Interviewer: The target is pyridoxamine 5'-phosphate oxidase from Enemella dayhoffiae: MNDPVQELDESECWRLLGSQQVGRLATGAQPRPEIFPVNFVLDEGSIVFRTAPGNKLITLVINNQVAFEVDEYAAEASGWSVVCHGRAAIVEDAERIDRIAGLGLQPWVSTIKTHYVAIEVDEITGRRFNFGEQPEIEG

The starting minibinder is: QNPLAPVLKLLKFFEGPDLLEGIRTPFQGVRENPGLTVSPEDVKLLREELEEFAKRVKNRELVRRVGQSTLDFLKSMGISDTEFAEEVIREAQ

Folding the sequences together gives this model.
């Protein structure tokens, strides 16, 4: 029996999340949910990205409940998706800020200030898809 | 546990015109939720953050309007400790 959708265990979810450099941040309603692609790194179980102070960041401060998604698909309808739910906060600790910059999420030379935002992950789930195979007839 | 925590963070990290609309949402959320209590300690933290905001931010009209929004919130909650917001408004003129 083939199951075209398989749940991933947590350790595999974290491994796959760490293999990507771009994910999709989904904000909570304020007043509507929004989705943004962000470059990110992992910092000890947190998802960290950089953003400018503007309406996107204000939304995160007002409603810190977020989802974060990464995936990788092949043309034959196979692949995987990992979703995190968590709480976003501006990173304030100077030592943590220096560490994050060293992980490769450095600010560009810019006239615009940016902040690091960390998502503390409350739940991580993932699925692997394989829709390229037809079920056996007779089954 | 601090129902004003979003306001404190907005005052700490933002200096632009979007801030005024941004603080209205959490203030209104507190006014509309009778289960939330604003303690004297919460007000003390709001005072400290507003005063630092007022010292740091060059746009004096923004400072005045944020001070006014803070004052309006305090009055709407029946909080008598309002002088710090009034002083921010006066000093921004």
């Amino acid at each position: 029996m083939n199951d075209p959708v398989q749940e991933l265990d947590e350790s595999e979810c974290w491994r796959l999340l760490g293999s990507q450099q771009v994910g999709r941040l989904a904000t909570g309603a304020q007043p509507r949910p929004e989705i943004f692609p962000v470059n990110f790194v992992l910092d000890e179980g947190s998802i960290v990205f950089r953003t400018a102070p503007g309406n996107k960041l204000i939304t995160l401060v007002i409603n810190n409940q977020v989802a974060f998604e990464v995936d990788e698909y092949a043309a034959e309808a196979s692949g995987w998706s990992v979703v995190c739910h968590g709480r976003a906060a501006i990173v304030e600790d100077a030592e943590r800020i220096d560490r994050i910059a060293g992980l490769g999420l450095q600010p560009w030379v810019s006239t615009i200030k940016t902040h690091y935002v960390a998502i503390e992950v409350d739940e991580i789930t993932g699925r692997r898809f394989n829709f390229g195979e037809q079920p056996e007839i007779e089954g | 546990q601090n129902p004003l925590a979003p306001v404190l963070k907005l005052l700490k990290f933002f200096e632009g015109p979007d801030l005024l609309e941004g603080i209205r949402t959490p203030f209104q959320g507190v006014r509309e939720n009778p289960g939330l209590t604003v303690s004297p300690e919460d007000v003390k933290l709001l005072r400290e953050e507003l005063e630092e905001f007022a010292k740091r931010v060059k746009n004096r009209e923004l400072v005045r309007r944020v001070g006014q929004s803070t004052l309006d919130f305090l009055k709407s909650m029946g909080i008598s400790d309002t002088e710090f917001a009034e002083e921010v408004i006066r000093e921004a003129q």

Designer: All structures here, and all judgments of whether binding rises, falls or holds, are computed rather than measured.

Interviewer: What does p.Phe14Met do to the binder?

Designer: Phe14, in a loop, rests against the target's Pro53, Gly54, Leu57 and Ile58. Predicted affinity is about the same, so the parent sequence, our best so far, stays. Methionine keeps these contacts except Leu57, suggesting an aromatic ring is not essential here.

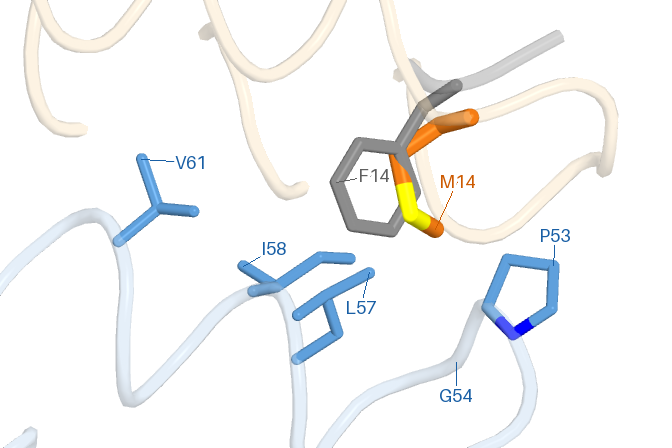
The p.Phe14Met replacement near target Pro53, Gly54, Leu57 and Ile58, with the old side chain gray, the new one orange and target residues blue. Here and below, any dashes link polar atoms that lie close in one sampled model; the text follows the consensus of the predictions, so the two can differ.

Interviewer: And p.Lys9Thr, in the first helix?

Designer: Lys9 lies against target Val61 and forms a salt bridge with target Glu92. The replacement is computed to be favorable and joins the parent sequence. Threonine retains Val61 without the bridge; perhaps a compact side chain fits there better than a long, flexible one.

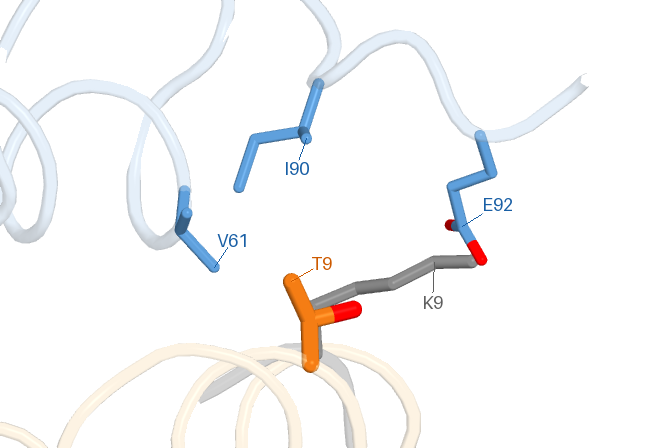
Binder p.Lys9Thr with target Val61, Ile90 and Glu92.

Interviewer: What about p.Lys12Tyr?

Designer: Lys12, on the same helix, also pairs with target Glu92. The modelled interface deteriorates sharply, and the variant is dropped. No reliable binding arrangement emerges, so the cause is uncertain, though the bulky ring may be hard to accommodate.

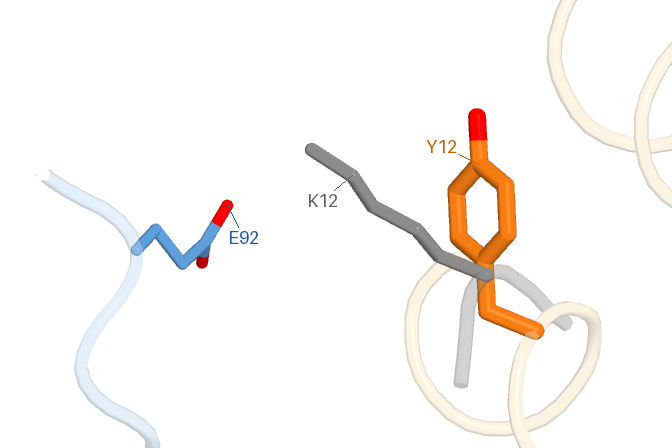
Binder p.Lys12Tyr overlaid on the parent's pose, beside target Glu92.

Interviewer: How does p.Pro6Ala fare?

Designer: Pro6, early in the first helix, only grazes target Val61. The change is computed to be neutral and is not kept. Alanine brushes target Val61 and Ile62, while binder Glu15 gains a salt bridge to target Lys113 without evident benefit.

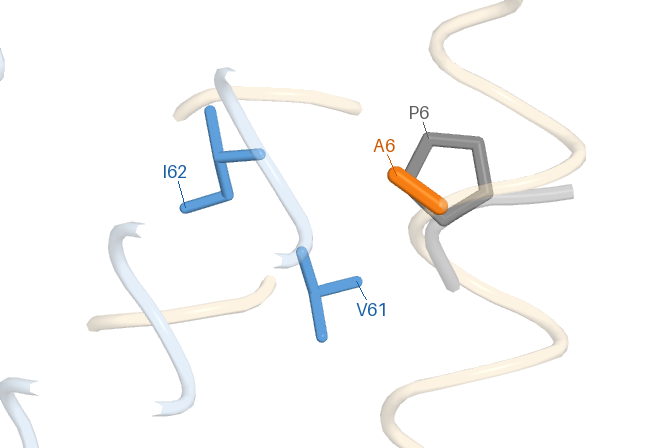
Binder p.Pro6Ala with target Val61 and Ile62.

Interviewer: What happens with p.Leu10Ala + p.Asp18Glu + p.Leu19Phe?

Designer: Leu10 sits against target Ile58 and Val61. In the second helix, Asp18 contacts and hydrogen-bonds to target Asn55, and Leu19 skims target Ile58. The combination is predicted to destabilize the complex severely and is discarded. The binder cannot be placed reliably. Shrinking Leu10 could remove important hydrophobic contact, but no replacement can be blamed individually.

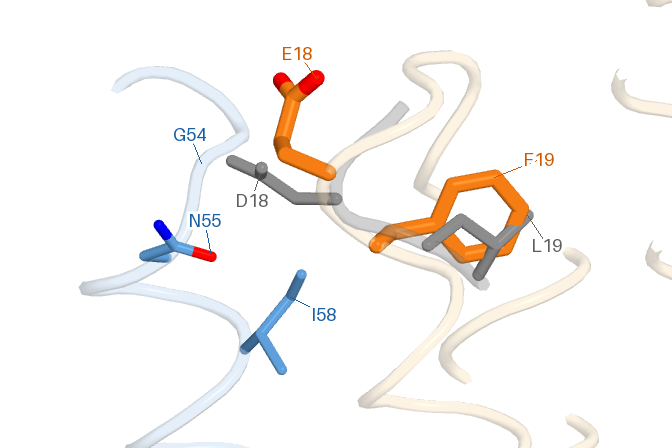
Binder p.Asp18Glu and p.Leu19Phe overlaid on the parent's pose, near target Gly54, Asn55 and Ile58.

Interviewer: And p.Asp18Glu alone?

Designer: The parent's Asp18 has that hydrogen bond to target Asn55. Predicted affinity increases, and Glu18 is carried forward. It leaves Asn55 for target Gly54 and Ile58, while binder Phe13 gains a backbone hydrogen bond to target His115. The extra methylene probably helps it reach the hydrophobic surface. So this replacement by itself does not explain the preceding result.

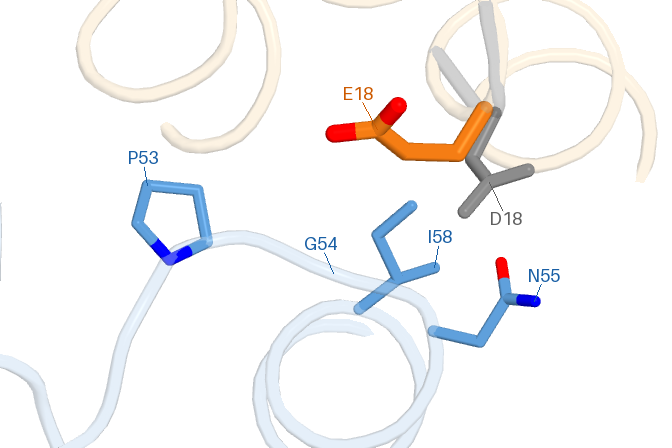
Binder p.Asp18Glu with target Gly54, Asn55 and Ile58.

Interviewer: What does p.Arg65Glu do?

Designer: Arg65, in the fourth helix, has no lasting contact with the target. The modelled interface is about as good, and the parent sequence stands. Glutamate also stays clear, which probably explains why reversing the charge matters little, although binder Glu18 loses touch with target Gly54.

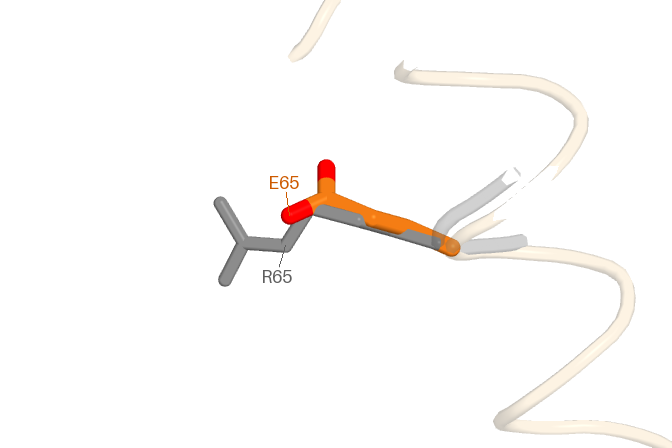
Binder p.Arg65Glu, with no target residue close enough to be drawn.

Interviewer: And p.Phe13Leu?

Designer: Phe13, in the first helix, lies against target Ile90, Glu92 and His115, with that backbone bond to His115. Predicted affinity decreases steeply, so phenylalanine stays. Leucine still reaches Ile90 and His115 but loses Glu92 and the hydrogen bond, and binder Glu18 slips off target Gly54. This patch seems to need the broad, flat ring.

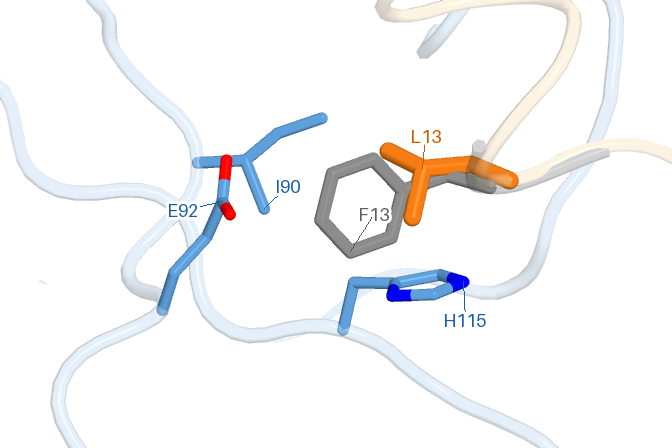
Binder p.Phe13Leu with target Ile90, Glu92 and His115.

Interviewer: How about p.Glu15Asp + p.Leu19Tyr + p.Pro26Ala?

Designer: Glu15, in the loop, has no persistent partner, Leu19 just reaches target Ile58, and Pro26 rests on target Ile62. Together the replacements are predicted to stabilize the complex, and all enter the parent sequence. Asp15 meets target Pro53, Tyr19 settles against target Ile58 and hydrogen-bonds to the target's Gly54 backbone, and Ala26 loses contact.

Elsewhere in the binder, Leu10 gains target Ile62, Phe13 loses its backbone bond, and Phe14 leaves target Pro53 and Gly54. Tyrosine's pairing of a ring with a hydroxyl is a plausible benefit, but the credit belongs to the set.

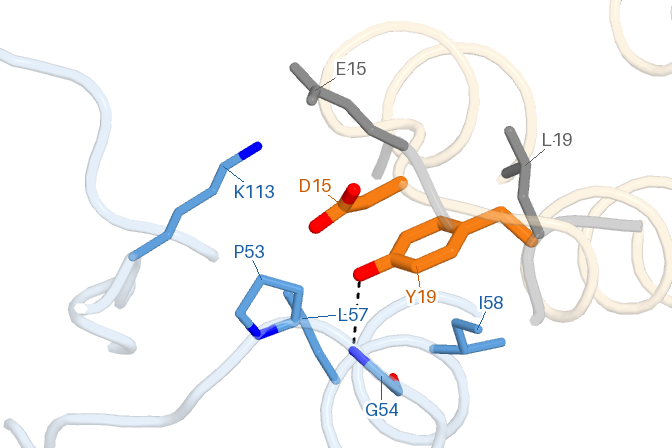
Binder p.Leu19Tyr and p.Glu15Asp near target Pro53, Gly54 and Ile58.

Interviewer: What comes of p.Pro6Thr?

Designer: Pro6 now sits firmly against target Val61. Threonine is computed to be strongly unfavorable and is rejected. The model gives no dependable placement to explain this. Alanine was tolerated in an earlier parent, so threonine's branching or hydroxyl may matter more than the loss of proline.

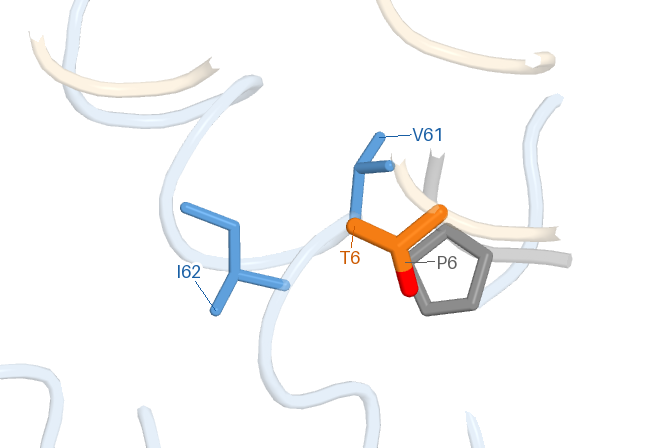
Binder p.Pro6Thr with target Val61 and Ile62.

Interviewer: And p.Asp15Tyr?

Designer: Asp15 touches target Pro53. Predicted affinity holds roughly steady, and aspartate is retained. Tyrosine makes the same contact, so this loop position appears to accept quite different sizes and charges.

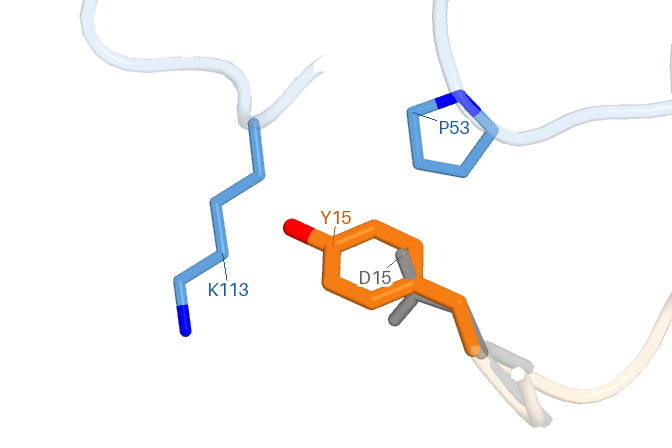
Binder p.Asp15Tyr with target Pro53 and Lys113.

Interviewer: What about p.Leu10Met + p.Tyr19Met + p.Thr25Asp?

Designer: Leu10 spans target Ile58, Val61 and Ile62, Tyr19 engages target Gly54 and Ile58, and Thr25 leans on Ile62. The modelled interface deteriorates greatly, and none is adopted. Met10 loses Val61, Met19 lacks the hydrogen bond and only brushes Ile58, and Asp25 trades Ile62 for a glancing contact with target Gln30.

Binder Asp15 and Glu18 also lose their contacts, although Phe14 gains target Pro53, Leu57 and Ile58. Poorer coverage of the target's hydrophobic helix is a likely cause, but the individual effects cannot be separated.

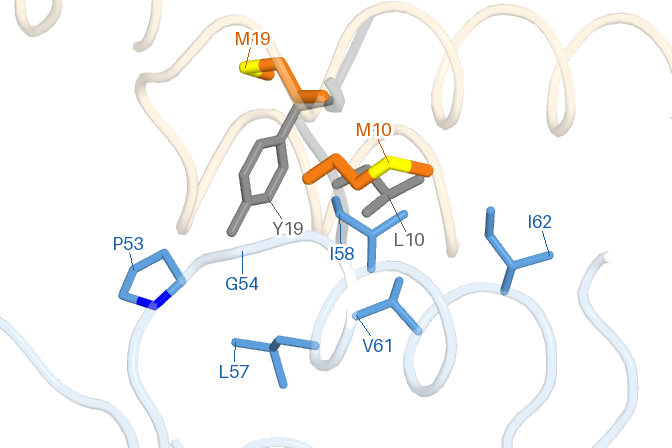
Binder p.Leu10Met and p.Tyr19Met near target Gly54, Ile58, Val61 and Ile62.

Interviewer: How does p.Lys12Asn compare?

Designer: Lys12 still forms its salt bridge with target Glu92. The replacement is computed to be neutral, leaving lysine in place. Asparagine makes only faint contact with Glu92, so the bridge looks dispensable. Tyrosine's earlier penalty therefore more likely reflects its bulk or aromatic character than the lost charge.

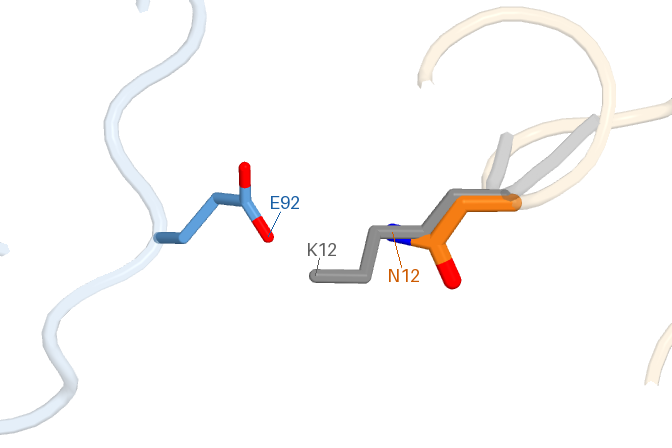
Binder p.Lys12Asn with target Glu92.

Interviewer: And p.Pro6Phe + p.Asp15Glu + p.Glu18Trp?

Designer: Pro6, Asp15 and Glu18 contact target Val61, Pro53 and Ile58, respectively. Predicted affinity decreases drastically, and the variant is set aside. No trustworthy complex is modelled. The large rings may crowd the interface, whereas Glu15, present in earlier parents, is a less likely cause.

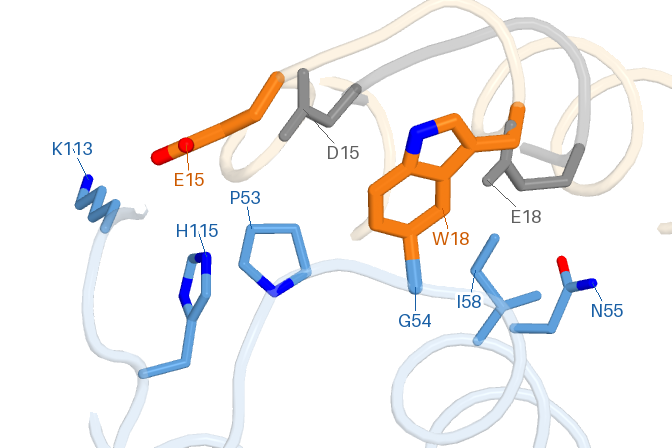
Binder p.Glu18Trp and p.Asp15Glu near target Pro53, Gly54, Asn55 and Ile58.

Interviewer: What does p.Thr9Leu do?

Designer: Thr9 rests against target Val61. Leucine is predicted to destabilize the complex greatly, so threonine remains. With the binder's position unresolved, the reason is a guess: lysine can bend away and threonine is small, while leucine's forked end may not fit. Added hydrophobicity does not automatically help.

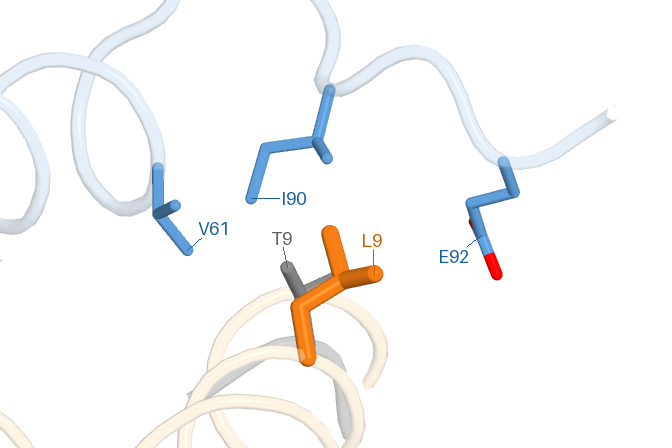
Binder p.Thr9Leu with target Val61, Ile90 and Glu92.

Interviewer: And p.Pro6Leu + p.Lys12Pro + p.Glu18Tyr?

Designer: Pro6 meets target Val61, Lys12 pairs with target Glu92, and Glu18 lies against target Ile58. The set is computed to be highly unfavorable and is not kept. It yields no credible docked structure. Proline at position 12 could disrupt the helix, and the larger side chains could clash, but neither effect is isolated.

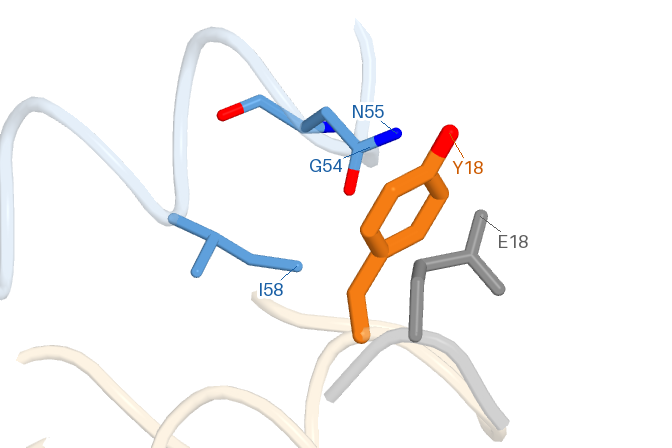
Binder p.Glu18Tyr overlaid on the parent's pose, near target Gly54, Asn55 and Ile58.

Interviewer: Which design is best overall?

Designer: The one carrying p.Lys9Thr + p.Glu15Asp + p.Asp18Glu + p.Leu19Tyr + p.Pro26Ala. Its predicted affinity is far higher than the starting design's, and its interface is modelled with confidence.

Its sequence is: QNPLAPVLTLLKFFDGPEYLEGIRTAFQGVRENPGLTVSPEDVKLLREELEEFAKRVKNRELVRRVGQSTLDFLKSMGISDTEFAEEVIREAQ

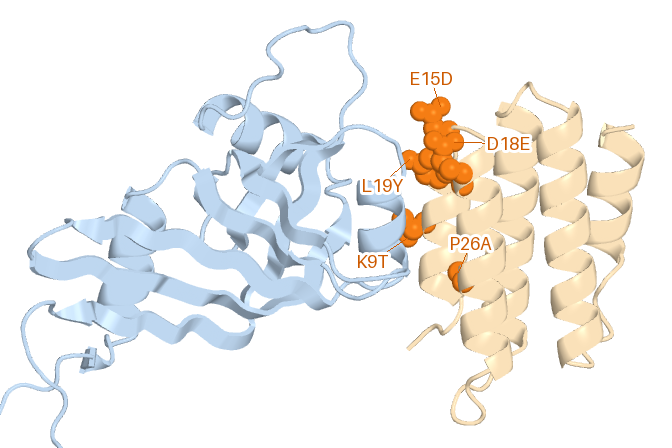
The whole final complex, with the target pale blue, the binder pale orange and side chains that differ from the start as orange spheres.

Interviewer: What does this target want from a binder?

Designer: The predictions favor close coverage of its hydrophobic helix face, Ile58, Val61 and Ile62, by compact residues at binder positions 6 and 9, together with Leu10, Glu18, Tyr19 and Thr25. Glutamate at 18 is preferred to aspartate, and Tyr19 adds a hydrogen bond to the target's Gly54 backbone. The support for Leu10, Tyr19 and Thr25 comes only from combined replacements. The target's patch of Ile90, Glu92 and His115 favors the ring of binder Phe13.

Binder positions 14, 15 and 65 appear tolerant, and salt bridges to target Glu92 seem optional. The predictions argue against threonine at binder position 6, leucine at 9 or 13, and tyrosine at 12. Less certainly, they also discourage bulky residues at 6 and 18 and proline within the middle of the first helix.